Designing a minibinder against a bacterial MaoC-like domain-containing protein

Target sequence: MADATLLTNAPVGAALPERTYGPITRTVLALFAGASGDHNPIHINIDFAKRAGMDDVFAHGMLSMAYLARYVQNFADASALRSWNVRFVAITPVNTSLICSATVASRDAGAVKLALRARTPDGVETLAGEAIISLEEAPGAPA

Starting binder: MISLEYLKKISSLSSFGNTTLNLDLKDPDDRFVINFALAAGEIVKEVEGEDISFEEYERLSKEIREKAKEYAKRFKR

A model of the two together, with the target as the first chain:
């Protein structure tokens, strides 16, 4: 269950609590490849990734986004999500943790816009985005 | 109509940096992408940090897709 109290009261410029996820293991990558149907070997086959010039396989960008979406759910039910955009800034290495954060970019009586970020523990920003979240209760929202 | 082909296309576009994804959450295909992300984020926690059996892997893969469909039923706008 999301804790909407934080969004209800947070002023523009406020930082919401950060969350750390992962590590994003090779098993997680395998599960996501199977579930999404995105079997690009750059995310699976270490030898392929190294031939392509990478140190190792890395996460699908959409898996990194999945963690950011999970982060937002701490503050808002999925039914309250009105808009979503993200830019895939840098790769998310295998076995990293991912630190998700948000600030209140703007608000009005009915909605809050969050500026969303994800970064690795060594400070590399991997995702930057925005979500607009309704402050009005959505009819039929699950408990 | 929910499309796994759309999901695969969107996922492949996100593989490298300098790509922006803008989802129109009134579009059912775009809504499914975010629903899939939510379901995936919730379920991958079950496997972080350890190996699992093939049977468990298969179950969790199906569960992500099913949970994404559940999220789709919850949205009106």
């Amino acid at each position: 269950m999301a804790d909407a109290t934080l969004l209800t009261n947070a002023p523009v410029g406020a930082a919401l609590p950060e969350r750390t996820y992962g590590p994003i293991t090779r098993t997680v990558l395998a599960l996501f490849a199977g579930a999404s149907g995105d079997h690009n070997p750059i995310h699976i086959n270490i030898d392929f990734a190294k031939r392509a010039g990478m140190d190792d396989v890395f996460a699908h960008g959409m898996l990194s986004m999945a963690y950011l979406a999970r982060y937002v759910q701490n503050f808002a039910d999925a039914s309250a999500l009105r808009s979503w955009n993200v830019r895939f800034v840098a790769i998310t290495p295998v076995n990293t943790s991912l630190i998700c954060s948000a600030t209140v970019a703007s608000r009005d009586a009915g909605a809050v816009k969050l500026a969303l970020r994800a970064r690795t523990p060594d400070g590399v920003e991997t995702l930057a985005g925005e979500a607009i979240i309704s402050l009005e209760e959505a009819p039929g929202a699950p408990a | 109509m929910i499309s796994l082909e759309y999901l695969k296309k969107i996922s492949s576009l996100s593989s490298f940096g300098n790509t922006t994804l803008n989802l129109d959450l009134k579009d059912p295909d775009d809504r499914f992408v975010i629903n899939f992300a939510l379901a995936a984020g919730e379920i991958v926690k079950e496997v972080e940090g350890e190996d699992i059996s093939f049977e468990e892997y298969e179950r969790l893969s199906k569960e992500i897709r099913e949970k994404a469909k559940e999220y789709a039923k919850r949205f009106k706008r």

All structures here are computed, and every effect on binding is judged from those models rather than measured.

1. Lys45, in the binder's second helix, only grazes target Arg70. What does K45N do? Prediction: The calculation favors it, and it becomes the working design. Asn45 rests against target Tyr21, and binder Glu50 reaches target Thr25, though some contacts elsewhere are lost. A shorter, neutral side chain may sit more comfortably than lysine near a positively charged arginine.

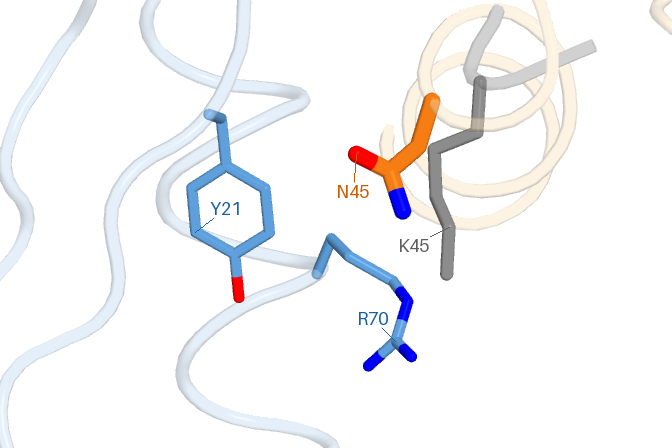
K45N beside target Tyr21 and Arg70, with the old side chain gray, the new one orange and target residues blue. In every panel, a dashed line is a polar contact in that particular model; the text follows the consensus of the predictions, so the two can differ.

2. Binder Phe36, in the same helix, lies against target Phe32, Ala35, Ser36 and Met62. What follows when F36Y adds a hydroxyl? Prediction: The variant is less likely to bind, by the model, so Phe36 stays. Tyr36 touches target Ala35 and hydrogen-bonds to its backbone but leaves the other partners. The polar bond probably does not repay the lost packing.

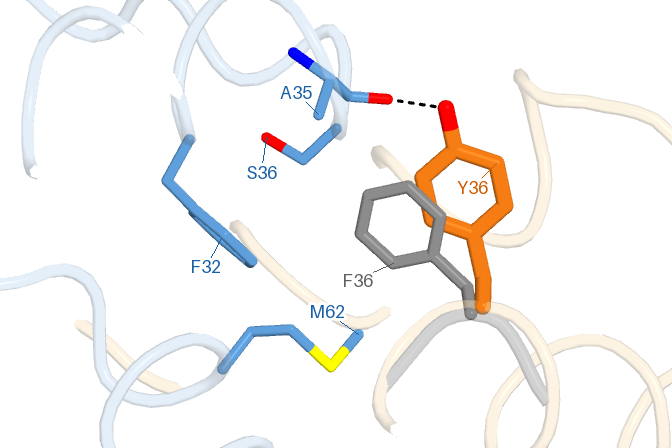
F36Y with target Phe32, Ala35, Ser36 and Met62.

3. Further along that helix, binder Leu38 contacts target Ala69 and Gln73, while binder Glu42 brushes target Arg70. How does L38A+E42K fare? Prediction: Modelled affinity increases, and both changes are carried forward. Ala38 keeps target Ala69, and Lys42 lies along target Arg70. Charge pairing cannot explain that contact, since both side chains are positive. The helix may seat better, as binder Ile34 gains target Met65, Ala69 and Leu81, but neither change can be credited alone.

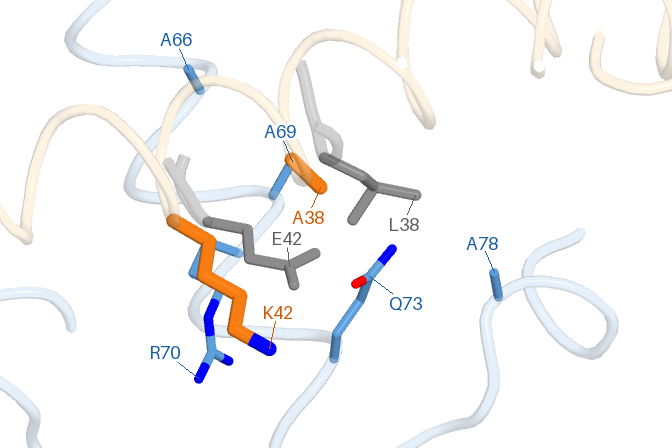
L38A+E42K near target Ala69, Arg70 and Gln73.

4. In the binder's strand, Leu21 touches target Met65 and pairs backbones with target Val86. In the next loop, binder Leu25 meets target Leu81, Arg82 and Ser83. What about aromatic rings at both, L21W+L25F? Prediction: The pair is strongly disfavored by the calculation and is dropped. Trp21 adds target Met62, Trp84 and Phe88, and Phe25 forms a backbone bond with target Arg82. However, binder Asn18 loses its backbone bond to target Phe88, suggesting that the added bulk disturbs strand pairing.

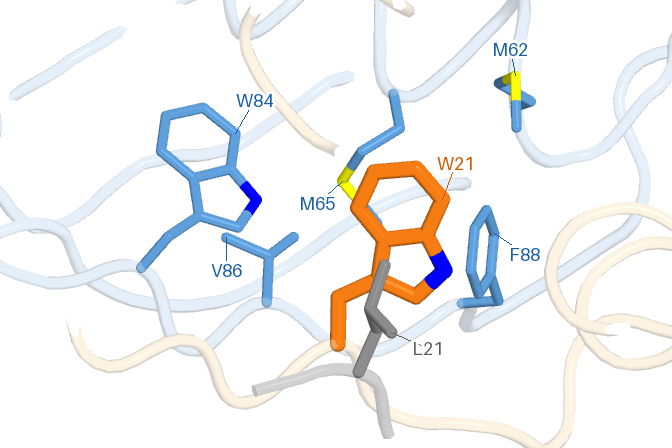
L21W among target Met62, Met65, Trp84, Val86 and Phe88.

5. Val47, in the loop after the binder's second helix, sits against target Thr27 and Val28. How does the polar change V47S affect things? Prediction: Computed affinity decreases sharply, and Val47 remains. Ser47 only skims target Val28 and Leu31, and nearby binder residues 44, 45 and 50 lose contacts too. Valine's nonpolar branches likely anchor this stretch.

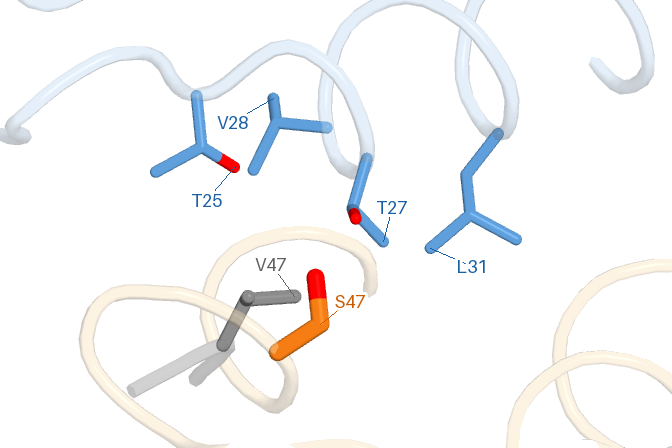
V47S with target Thr25, Thr27, Val28 and Leu31.

6. Binder Ile34, in the second helix, nestles among target Met65, Ala69, Leu81 and Trp84, whereas the binder's loop residue Glu48 has no lasting target partner. What comes of I34L+E48G? Prediction: By the model, binding becomes much less likely, so neither is kept. Leu34 loses target Leu81, Gly48 makes only glancing contacts, and binder Val47 leaves target Thr27 and Val28. Glycine may loosen the loop, although this variant cannot separate the two effects.

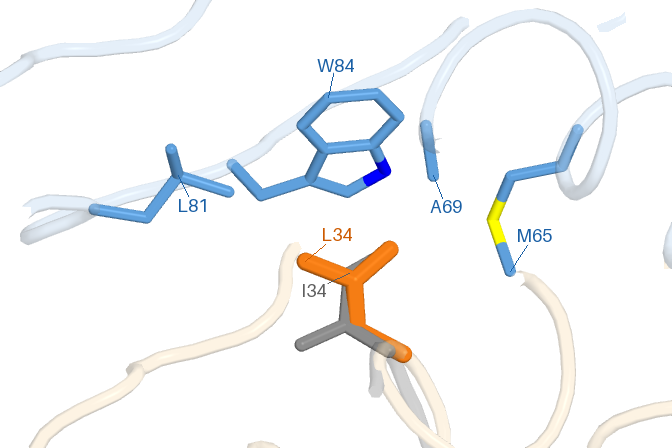
I34L, from I34L+E48G, with target Met65, Ala69, Leu81 and Trp84.

7. And I34L alone, in that same hydrophobic patch? Prediction: The calculation disfavors it, less severely than the pair, and Ile34 stays. Leu34 again misses target Leu81, so isoleucine's shape seems to fit better. The comparison suggests that E48G adds harm of its own, even though Glu48 has no steady target contact.

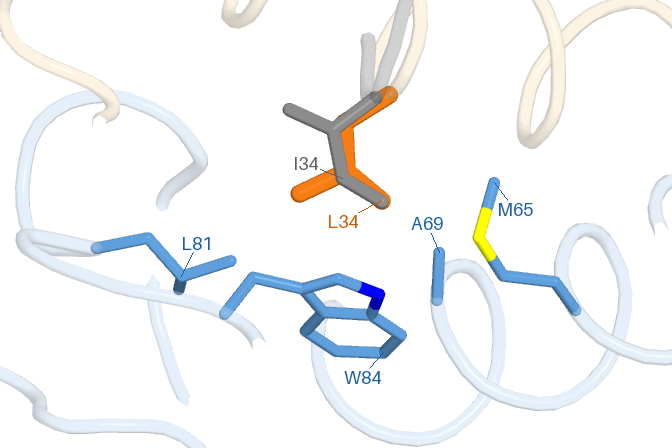
I34L with target Met65, Ala69, Leu81 and Trp84.

8. Ser14, in the binder's first helix, touches target Gly61, Met62 and Phe88 and hydrogen-bonds to the Met62 backbone. What happens with S14V? Prediction: Expected affinity is about the same, and the working design keeps serine. Val14 holds the same neighbors without the hydrogen bond. Nonpolar packing, or new contacts such as binder Phe16 with target Phe58, may compensate.

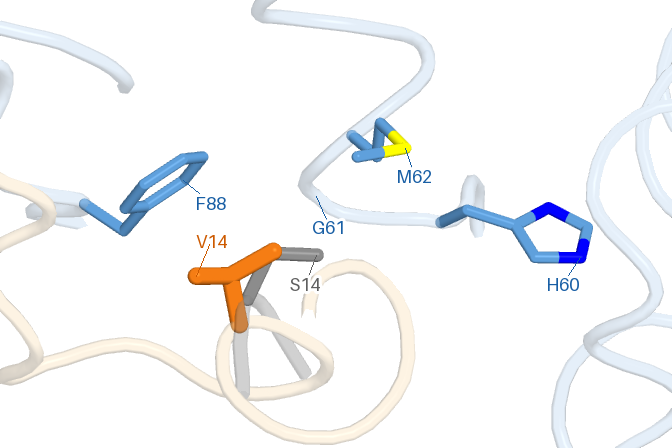
S14V beside target His60, Gly61, Met62 and Phe88.

9. Ile64, in the binder's third helix, contacts target Ala35. What does shifting its branch point with I64L do? Prediction: This variant is more likely to bind, by the model, and becomes the working design. Leu64 spans target Leu31 and Ala35, although binder Val44 gives up Leu31. The swap disfavored at position 34 apparently suits this surface, so shape can matter even at equal size.

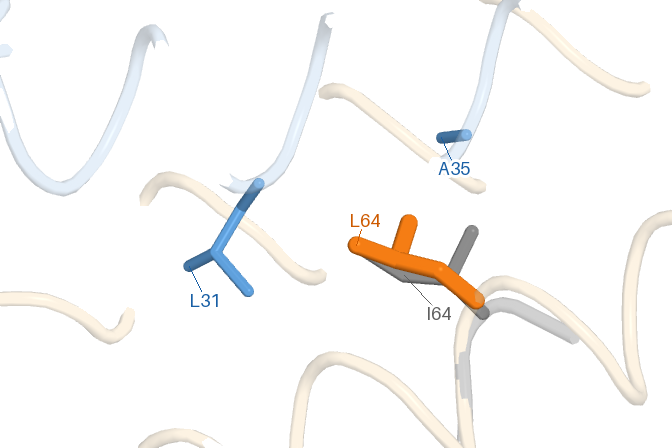
I64L with target Leu31 and Ala35.

10. A turn further on, binder Ala68 has no consistent contact with the target. What about a long, charged side chain, A68K? Prediction: The calculation shows no real preference, and Ala68 stays. Lys68 hydrogen-bonds to the backbone of target Gly34 and Ala35. Those bonds may only offset the cost of immobilizing lysine and taking it from water.

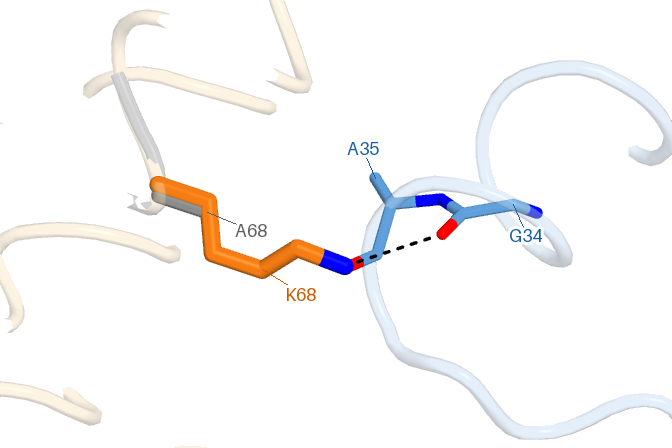
A68K near target Gly34 and Ala35.

11. Binder Leu23, in the strand, leans on target Trp84 and pairs with its backbone. Binder Gly41, in the second helix, hardly reaches target Ala66 and Tyr67. Where does L23Y+G41I lead? Prediction: It is heavily disfavored by the calculation and discarded. The model cannot place the binder reliably, so there are no new contacts to interpret. Crowding is plausible, since both residues grow, but either could be responsible.

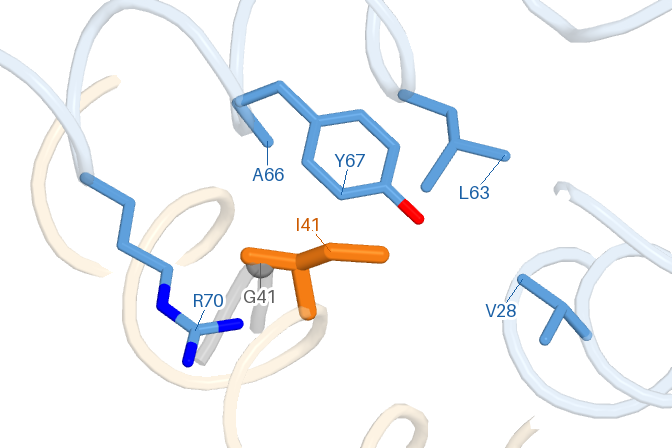
G41I with target Val28, Leu63, Ala66, Tyr67 and Arg70.

12. The binder's loop residue Glu50 touches target Thr25 and hydrogen-bonds with target Arg26 and Thr27, while binder Ile52 also rests on Thr27. What is the effect of E50K+I52V? Prediction: Modelled affinity decreases greatly, and the pair is set aside. Val52 still meets target Thr27, but Lys50 finds no steady partner. Reversing the charge near target Arg26 is the likelier cause, though it is not tested alone.

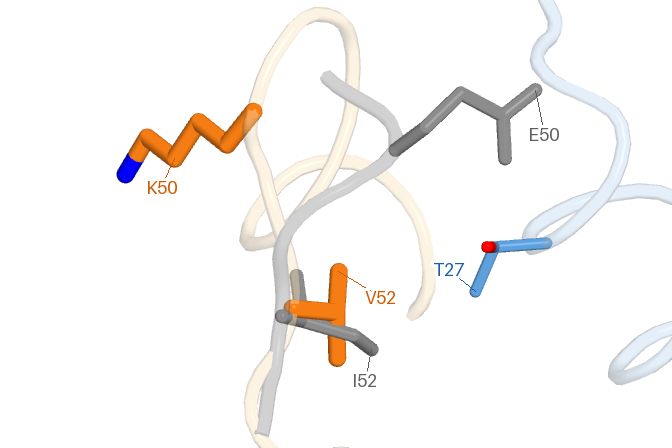
E50K+I52V near target Thr27, with the old binder laid onto the new pose.

13. Binder Lys8, in the first helix, lies against target Gly37. Does K8R make a difference? Prediction: Computed affinity hardly moves, so Lys8 is retained. Arg8 has the same charge and the same contact, and its broader tip apparently finds nothing more to hold.

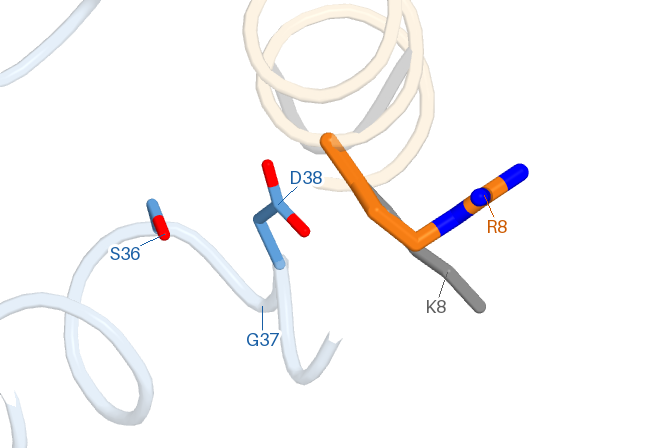
K8R beside target Ser36, Gly37 and Asp38.

14. Next door, binder Leu7 touches target Ser36 and Met62. How does L7F compare? Prediction: The change is favored by the calculation and joins the working design. Phe7 keeps both partners and adds target Phe32. The larger ring probably fills this hydrophobic patch better, with an aromatic neighbor to lean on.

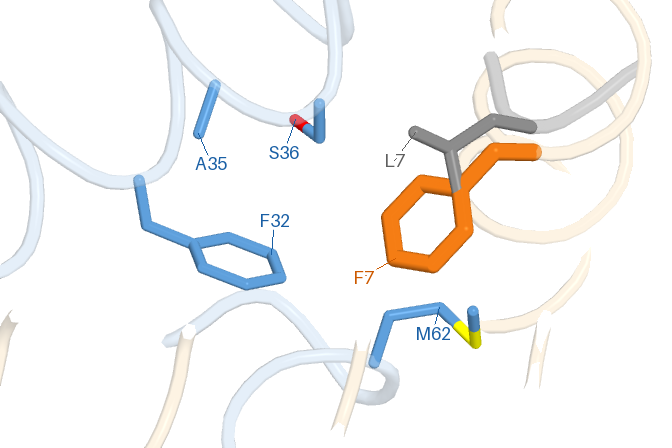
L7F with target Phe32, Ala35, Ser36 and Met62.

15. Binder Gly41 has only faint contact with target Ala66 and Tyr67. What does a single methyl group, G41A, bring? Prediction: Binding is about as likely as before, by the model, and glycine stays. Ala41 meets target Ala66, Tyr67 and Arg70, but binder Val44 and Asn45 lose contacts. There seems to be room for a methyl, with gains and losses cancelling.

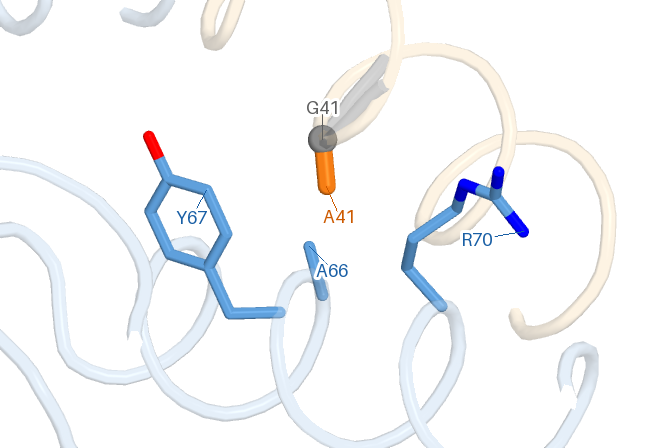
G41A with target Ala66, Tyr67 and Arg70.

16. Back on the strand, binder Leu21 contacts target Met65 and the Val86 backbone, and binder Asp24 just brushes target Arg82. What results from L21F+D24Y? Prediction: The variant is far less likely to bind, by the model, and is not kept. Phe21 shifts to target Met62 and Phe88 and loses its backbone bond, while Tyr24 holds nothing steadily. Binder Leu25 also loses its backbone bond to target Arg82. Disrupted strand pairing is a likely cause, with each change's share unknown.

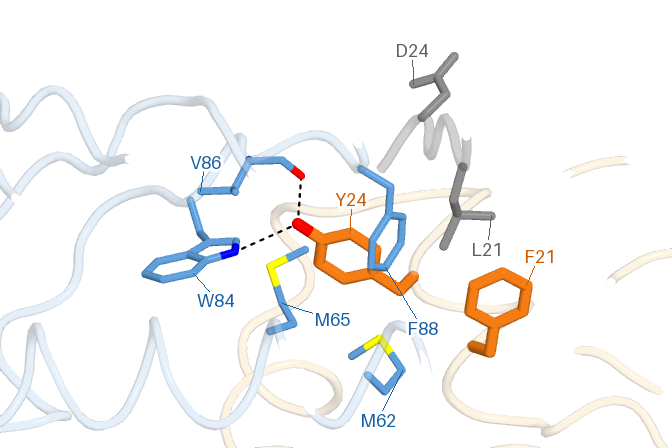
L21F+D24Y near target Met62, Met65, Val86 and Phe88, with the old binder laid onto the new pose.

17. Binder Thr19, also in the strand, both touches target Phe88 and pairs with its backbone. What if T19G removes the side chain? Prediction: The calculation rates the two about equally, and Thr19 remains. Gly19 preserves the backbone bond, and binder Gly17 gains one to target Ala90, while binder Ser14 and Ser15 lose hydrogen bonds. The backbone seems to matter most at this position.

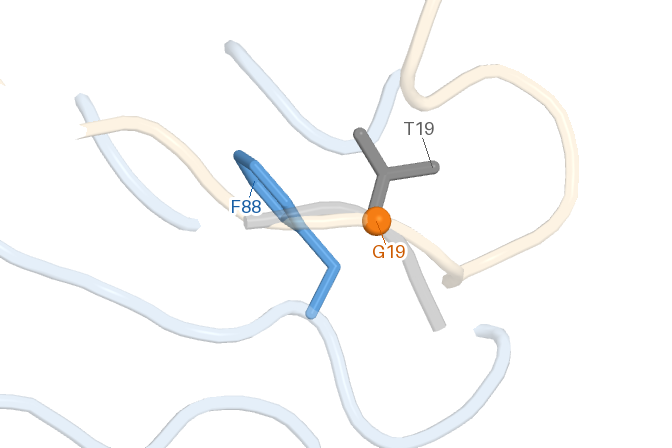
T19G beside target Phe88.

18. Binder Ala68 still lacks a steady target partner. How does A68K fare now that the working design carries Phe7? Prediction: Expected affinity decreases, and alanine is kept. Lys68 bonds to the backbone of target Ala35, this time without Gly34. The contacts do not clearly explain the decrease, but a change's effect may depend on the surrounding sequence.

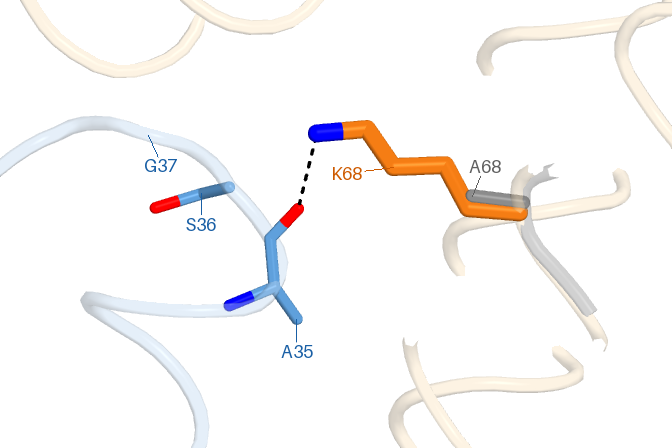
A68K near target Ala35, Ser36 and Gly37.

19. Binder Glu50 now touches target Thr25 and bonds through its own backbone to target Thr27. What happens when E50N removes the charge? Prediction: Modelled affinity is essentially unchanged, and Glu50 stays. Asn50 keeps target Thr25 and hydrogen-bonds with target Arg26 and Thr27. Negative charge thus appears dispensable if the loop keeps its polar contacts.

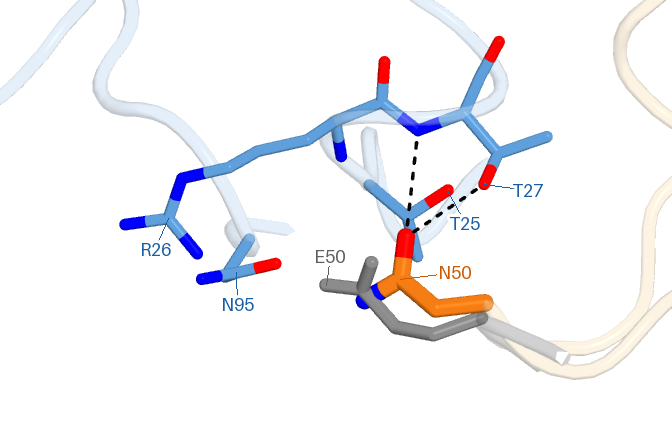
E50N with target Thr25, Arg26, Thr27 and Asn95.

The best design overall carries L7F+L38A+E42K+K45N+I64L. The calculation strongly favors it over the start, and its interface is predicted with confidence.

Final binder: MISLEYFKKISSLSSFGNTTLNLDLKDPDDRFVINFAAAAGKIVNEVEGEDISFEEYERLSKELREKAKEYAKRFKR

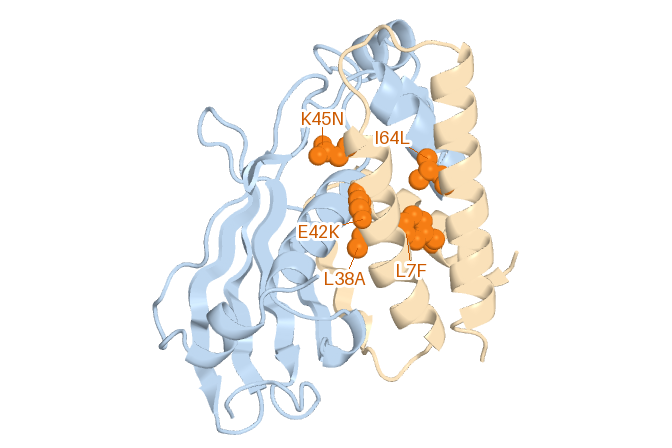
The final complex, with the target pale blue, the binder pale orange and side chains that differ from the start as orange spheres.

So what does this target want from a binder? The predictions favor a strand, around binder positions 18 to 25, paired with the backbone of target Arg82, Trp84, Val86 and Phe88. Around it they favor well-fitted hydrophobic side chains: binder Phe7 against target Phe32 and Met62, Ile34 against target Leu81 and Trp84, Phe36 against target Ala35, Val47 against target Thr27 and Val28, and Leu64 against target Leu31 and Ala35. They also favor neutral Asn45 by target Tyr21 and the binder pair Ala38 and Lys42, and accept either glutamate or asparagine at binder position 50.

On the binder, the predictions argue against tyrosine at 36, serine at 47 and leucine at 34, and find lysine at 68 neutral at best. They also disfavor added aromatic bulk along the strand, isoleucine at 41, glycine at 48 and lysine at 50, though these appear only in paired changes. Throughout, an extra contact or hydrogen bond is no guarantee of higher predicted affinity, especially when it costs strand pairing or existing hydrophobic packing.